The target is a STAS domain-containing protein from Flavobacteriaceae.

Target sequence: MNADDFKPVTIDITPREKVFCTCAAHKEENILLITLSGVCEYGSRGENYGRFFYEKIGLAILKHQPNAILVDMRNLSYEYGDRIVGVFQIFNEVRIFGDDTVLAAFVLSDKNIKGIASLLGFHLNHPEPPIFLDIHEAYTYLYEYDKI

Starting binder sequence: SILESLVERLSKSNDFFERIRILFQIRYLIRRIEKSGDSSNPEILESLDKLRSVLNELIDELDDSGSSDDDRRDFLIDFRADVDELIERIERQ

The predicted pose of the binder on its target:
């Protein structure tokens, strides 16, 4: 996966609760790269990074209508809590609305995989997008599916 | 109609999170209308006209609030343009 193949788009970069969401569209393929970063702090302070990510990912999907979405979470720190569910919730809703052609792949790291694995064990009621630890594998998965 | 009901719900929503959910459903129905070729139905055109009006109201709401939320505004403007194009295509055929 070559980062130079992606062109940044300005969906929203405004930080909220020390988290960030950026978006880049692939120059030649209908693949959208969404990068989540920052720190998902422990807390019950209502309005939250989960709704922020949901809104930003949702707006990006609606605007760019991608066939495939690569969600890079390698620089997002998350330990526990259920607000991160918003990141995954939007993709379940895209499928429910009959848009089965939109694929997603998530790339995790040591900063979040332990907490997310625990969370997904409690909320696995629907098929979920594949999870990877290597962004090149995630990209290859999306790229090869889009070509088939 | 389902499209008319969704447009009514979008118009009455005060929460952008709920607006996103409704917009996904509307986008799905518009895709089906474009694929089905059933675009000559006057009820569909009426619902699309109302959708355009609702999008104008939402854009005005952002402008009136003095918000610099460019992402939301840019999306609504782009979606309105897509709706305009579909209406024009239907009226031509």
């Amino acid at each position: 996966m070559n980062a130079d193949d992606f062109k940044p788009v300005t969906i929203d970069i405004t930080p909220r609760e020390k988290v960030f969401c950026t978006c880049a569209a692939h120059k030649e393929e209908n693949i959208l790269l969404i990068t989540l970063s920052g720190v998902c702090e422990y807390g019950s302070r209502g309005e939250n990074y989960g709704r922020f990510f949901y809104e930003k990912i949702g707006l990006a999907i609606l605007k760019h209508q991608p066939n495939a979405i690569l969600v890079d979470m390698r620089n997002l720190s998350y330990e526990y809590g259920d607000r991160i569910v918003g990141v995954f919730q939007i993709f379940n809703e895209v499928r429910i609305f009959g848009d089965d052609t939109v694929l997603a792949a998530f790339v995790l790291s040591d900063k979040n995989i332990k907490g997310i694995a625990s969370l997904l064990g409690f909320h696995l009621n629907h098929p979920e997008p594949p999870i990877f630890l290597d962004i090149h594998e995630a990209y290859t998965y999306l790229y090869e599916y889009d070509k088939i | 109609s389902i499209l008319e009901s969704l447009v009514e719900r979008l118009s009455k929503s005060n929460d952008f999170f709920e607006r996103i959910r409704i917009l996904f459903q509307i986008r799905y129905l518009i895709r089906r209308i474009e694929k089905s070729g059933d675009s000559s139905n006057p009820e569909i055109l009426e619902s699309l006209d109302k959708l355009r009006s609702v999008l104008n109201e939402l854009i005005d709401e952002l402008d009136d609030s003095g918000s610099s939320d460019d992402d939301r505004r840019d999306f609504l403007i782009d979606f309105r343009a897509d709706v305009d194009e579909l209406i024009e295509r239907i009226e031509r055929q």

All structures and effects described here come from comparing computed predictions, and none has been measured.

The I20A variant is predicted to bind the target far worse than its parent, the starting minibinder. I20, in the binder's second helix, lies against target Y54 and L59, and with alanine there the complex has no reliable modelled arrangement. A lone methyl group probably cannot cover the nonpolar surface that isoleucine buries.

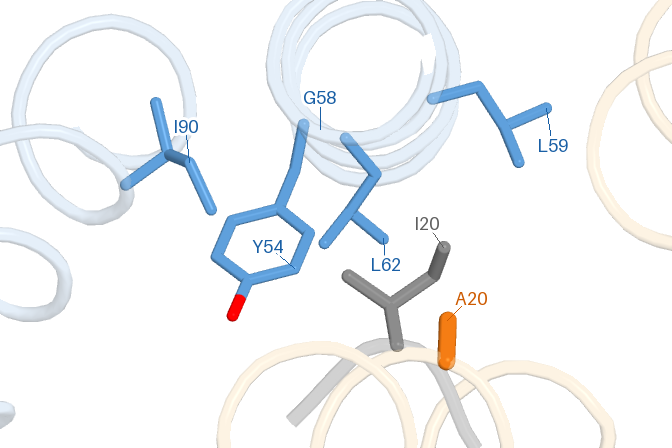
I20A overlaid on the parent's pose near target Y54, G58, L59, L62 and I90, with the old side chain gray, the new one orange and target residues blue. These views use one predicted model apiece and draw its polar contacts as dashes; a bond that most other predictions lack is treated as absent in the text.

For R21Y, the predicted consequence is a loss in complex formation. Binder R21 rests on target Y54 and forms a salt bridge with target E93. Tyrosine leaves the binder's placement uncertain, perhaps because a rigid, uncharged ring adapts poorly to this partly polar site.

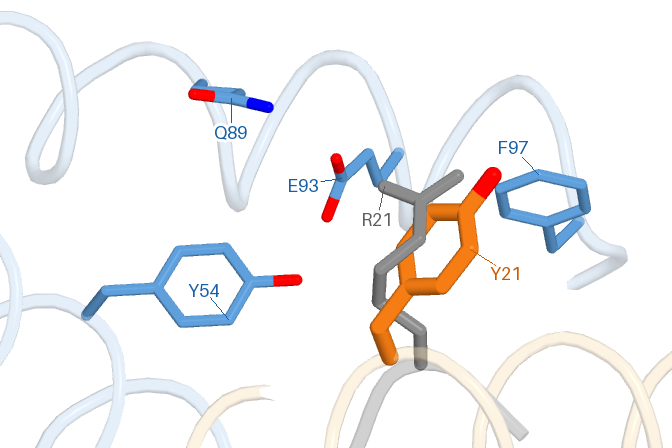
R21Y beside target Y54, Q89, E93 and F97.

With R21V, the design is expected to be a poorer binder than the parent. Again no dependable pose emerges. Valine is short and wholly nonpolar, so it plausibly lacks any substitute for arginine's polar interactions near target Y54 and E93.

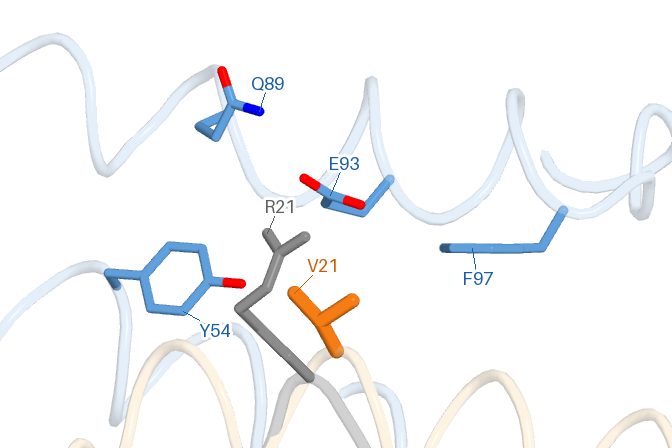
R21V beside target Y54, Q89, E93 and F97.

There is reason to expect that R72N makes binding weaker. R72, in the binder's fourth helix, pairs with target E55. Asparagine is shorter and neutral, and the loss of that charge pair may be why the model no longer docks the binder with confidence.

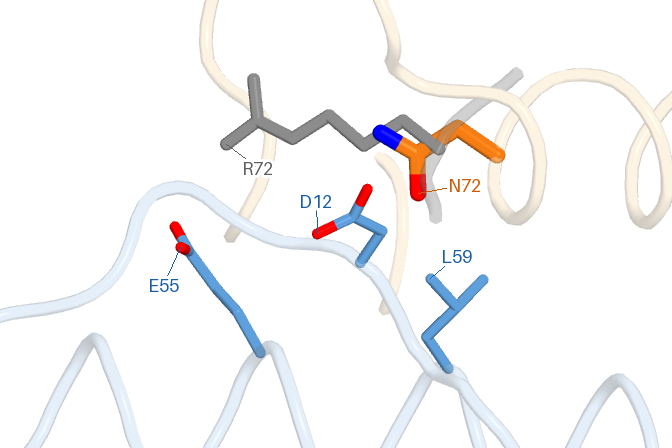
R72N near target D12, E55 and L59.

The R72D variant binds far worse, according to the prediction. Its pose is also unresolved, but the order of the replacements suggests an electrostatic cause: asparagine only removes the attraction to target E55, whereas aspartate would repel it. The starting sequence remains the parent.

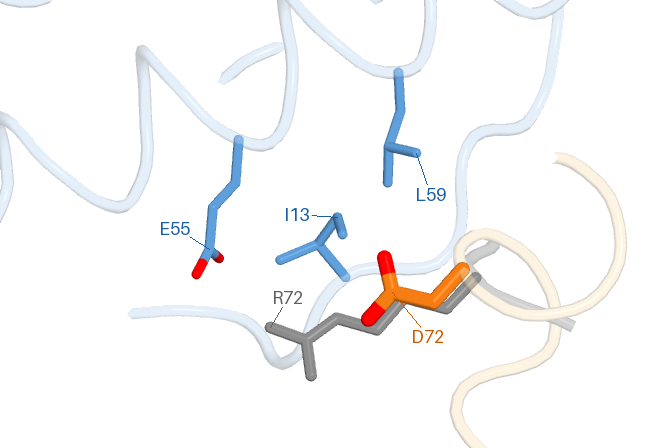
R72D near target I13, E55 and L59.

For R31K, the computed effect on complex formation is a gain. In the binder's second helix, lysine keeps the salt bridge that arginine makes with target D99, while binder R21 gains packing against target E93. So small a change in contacts does not clearly explain the improvement. This design becomes the parent.

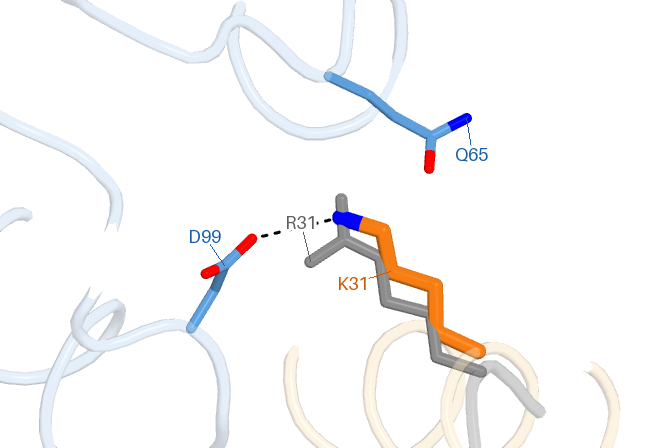
R31K with target Q65 and D99.

With F17Q, the design is expected to be a better binder than the parent. Binder F17 lies against target R51 and Y54. Glutamine preserves that packing and adds a hydrogen bond to the backbone of R51, although binder I20 loses touch with target L59. An amide can satisfy a backbone polar group as a phenyl ring cannot, which probably accounts for the gain. The replacement is carried forward.

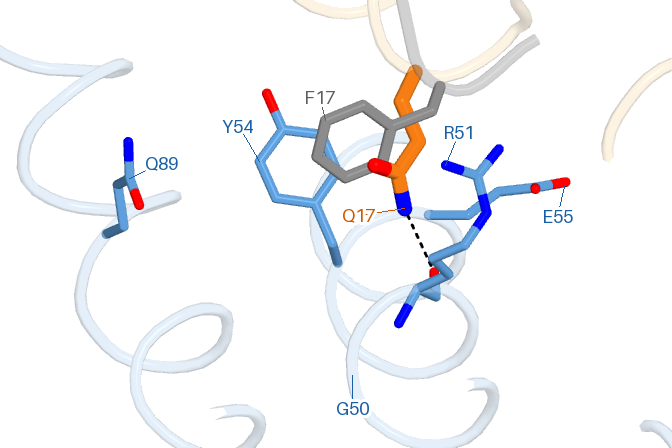
F17Q among target G50, R51, Y54, E55 and Q89.

F24L is expected to make binding stronger. Binder F24 occupies a hydrophobic patch formed by target G58, I61, L62, I90 and V94. Leucine keeps I61, L62 and V94, gives up G58 and I90, and engages F97. The smaller, more flexible side chain may let the helix seat more comfortably, suggesting that fit matters more here than bulk. The parent is now R31K+F17Q+F24L.

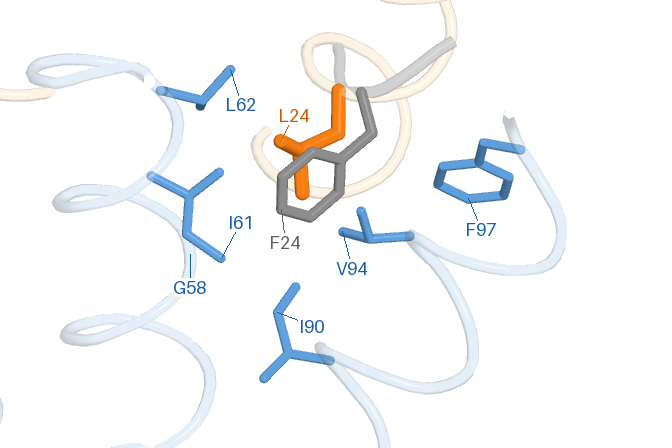
F24L among target G58, I61, L62, I90, V94 and F97.

The D63L variant is predicted to bind the target worse. In the current parent, D63 of the binder's third helix lies against target D12, hydrogen-bonds to its backbone and forms a salt bridge with target K63. Leucine trades all of this for packing on target L59, apparently too little to repay the lost polar interactions.

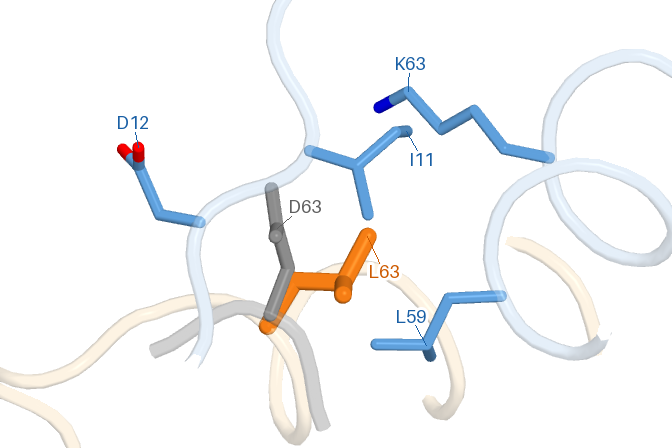
D63L near target I11, D12, L59 and K63.

For L23M, the modelled consequence is a loss in complex formation. Both side chains reach from the binder's second helix to target L62, but the pose shifts with methionine. Binder L24 and R27 gain contact with target I90 and L62, respectively, and binder D71 pairs with target K56. Meanwhile, binder F16 leaves target I13, binder I59 leaves target L62, and binder R21 loses its hydrogen bond to target Y54. The longer side chain seems to unsettle its neighbours' fit.

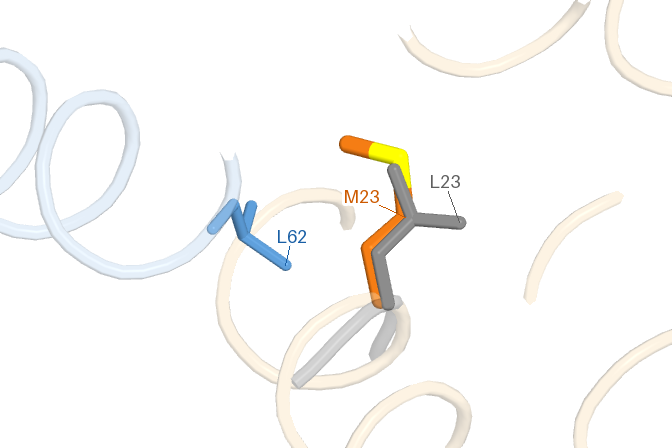
L23M against target L62.

With R32K, the design is expected to be a poorer binder than the parent. Binder R32 only grazes target F97, and lysine makes no lasting contact. Binder R21 also loses its hydrogen bond to target Y54 and its packing on F97. The cost may therefore be indirect, though the contacts do not show how it spreads.

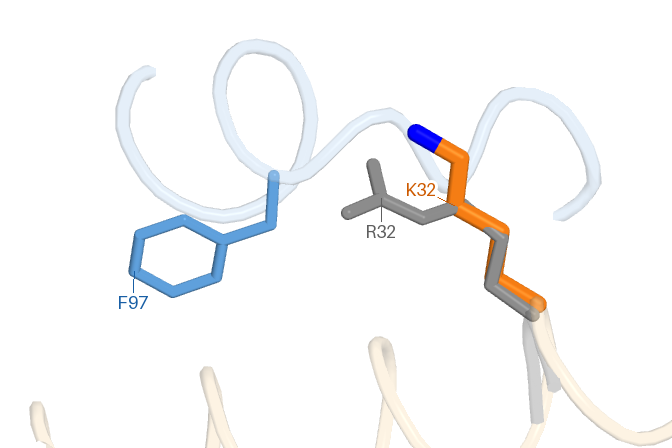
R32K near target F97.

There is reason to expect that Q17W makes binding far weaker. Tryptophan still lies against target R51 and Y54, but the hydrogen bond to R51 disappears and the binder moves. Binder F16, I59 and D63 lose interactions with target I13, L62 and D12, respectively, and binder D69 approaches the like-charged target E55. New contacts from binder R27 and D71 evidently do not compensate. Together with F17Q, this suggests that the site prefers a slender polar side chain to an aromatic one.

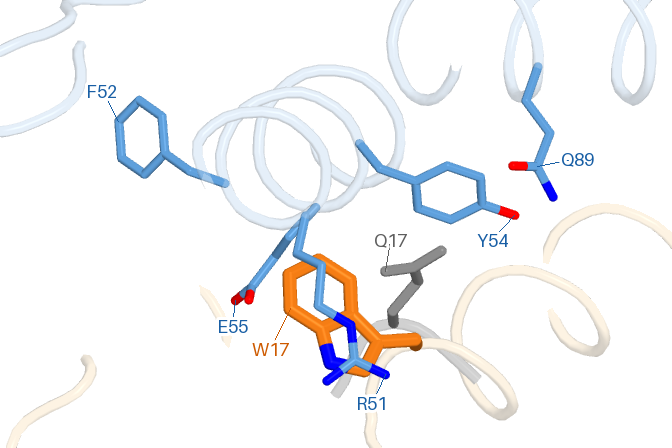
Q17W among target R51, F52, Y54, E55 and Q89.

The F16W variant binds worse in the prediction. Near the start of the binder's second helix, either ring contacts target I13, E55 and L59. With tryptophan, binder I20 gains target L62, but binder L24 loses target I61, and binder R21 loses its hydrogen bond to target Y54 and its packing on E93. The larger ring finds no new partner and may strain the fit farther along the helix.

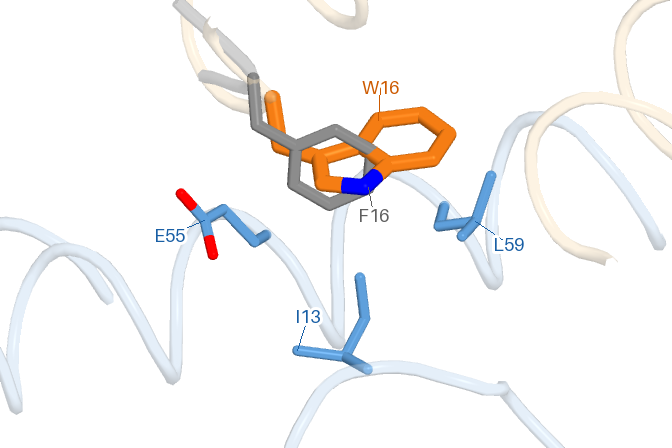
F16W against target I13, E55 and L59.

For Q25L, the predicted consequence is a large loss in complex formation. Binder Q25 rests on target F97, and with leucine the model finds no trustworthy pose. Leucine would seem a natural partner for an aromatic ring, so the contacts leave this result unexplained. Its branched shape or lack of polarity may be responsible.

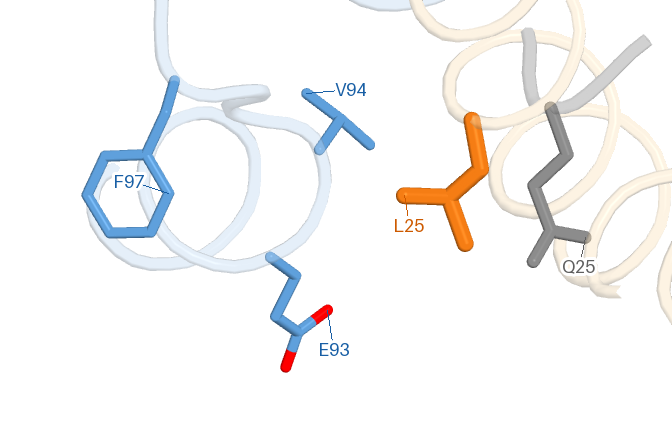
Q25L near target E93, V94 and F97.

With K35H, predicted binding is on par with the parent's. Neither side chain, far along the binder's second helix, touches the target consistently, so there is probably little to gain or lose. The parent keeps K35.

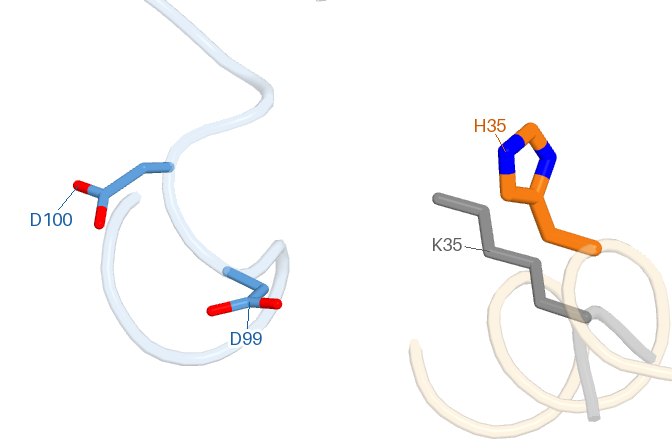
K35H near target D99 and D100.

R21T is expected to make binding neither stronger nor weaker. Threonine gives up the salt bridge with target E93 and contact with F97, yet still packs against E93 and hydrogen-bonds to target Y54. Elsewhere, binder I2, Q17 and L24 pick up target F97, E55 and G58, respectively, while binder L24, Y28 and D63 lose interactions with target F97, G98 and D12. The charge thus appears dispensable in this parent. A small hydroxyl-bearing residue may reach Y54 in a way that valine and bulky tyrosine cannot, although those were tested in a different background. R21 is retained.

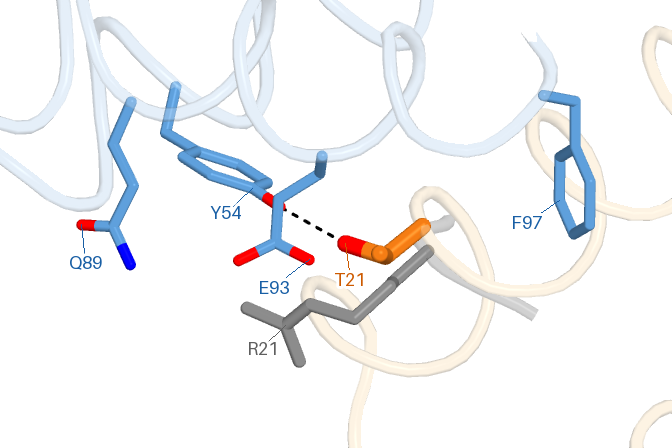
R21T beside target Y54, Q89, E93 and F97.

The K31L variant is predicted to bind about as well as the parent. By this stage, binder K31 no longer pairs with target D99 and merely brushes target Q65. Leucine does the same, so the charge seems to contribute little. The parent is unchanged.

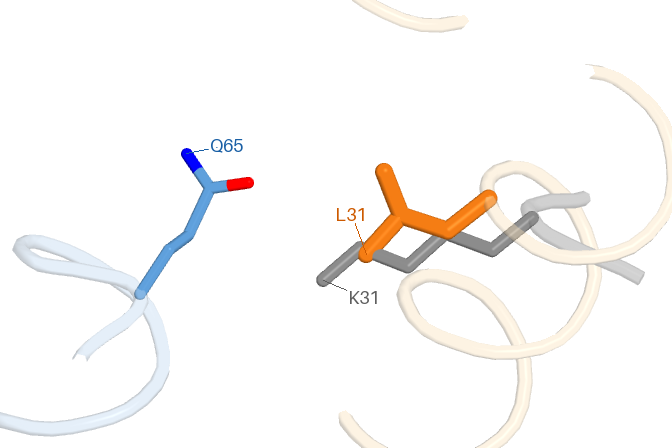
K31L near target Q65.

For K31A, the computed effect on complex formation is no appreciable difference. Alanine forfeits even the light contact with target Q65, which supports the view that binder position 31 is now peripheral. The replacement is not adopted.

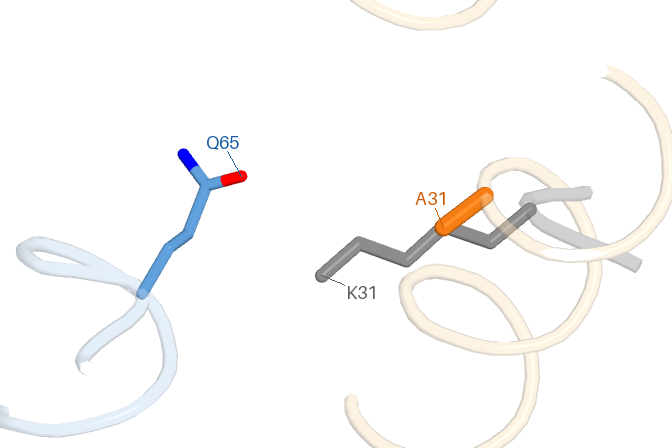
K31A near target Q65.

The best design overall is R31K+F17Q+F24L. It is predicted to bind far better than the starting sequence, and its interface is modelled with confidence.

Final binder sequence: SILESLVERLSKSNDFQERIRILLQIRYLIKRIEKSGDSSNPEILESLDKLRSVLNELIDELDDSGSSDDDRRDFLIDFRADVDELIERIERQ

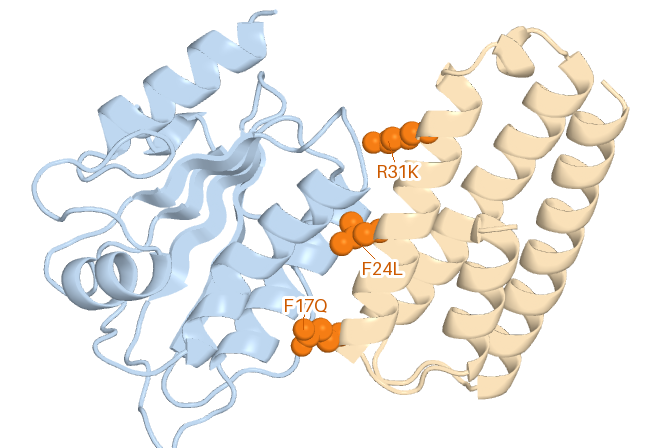
The whole final complex, with the target pale blue, the binder pale orange and the side chains that differ from the start as orange spheres.

The predictions favor a binder whose second helix lays well-fitted hydrophobic side chains along the target's helical face. Phenylalanine at binder position 16 covers target I13 and L59, isoleucine at 20 meets Y54, leucine at 23 meets L62, and leucine at 24 fits among I61, L62, V94 and F97. Size matters in both directions: alanine at 20, tryptophan at 16, methionine at 23 and phenylalanine at 24 are all disfavored.

Around this core, the predictions favor polar residues: glutamine at binder position 17 to hydrogen-bond with target R51, arginine or threonine at 21 for target Y54 and E93, glutamine at 25 against target F97, and aspartate at 63 for target K63 and the D12 backbone. Aromatic residues at 17, tyrosine or valine at 21, and leucine at 25 or 63 are best avoided. Arginine is preferred to lysine at 32 despite its slight contact. It is also preferred to asparagine and especially aspartate at 72 in the starting design, although its salt bridge with target E55 is absent from the final model. Binder positions 31 and 35 tolerate the replacements tried in the final design and appear to carry little of its interface.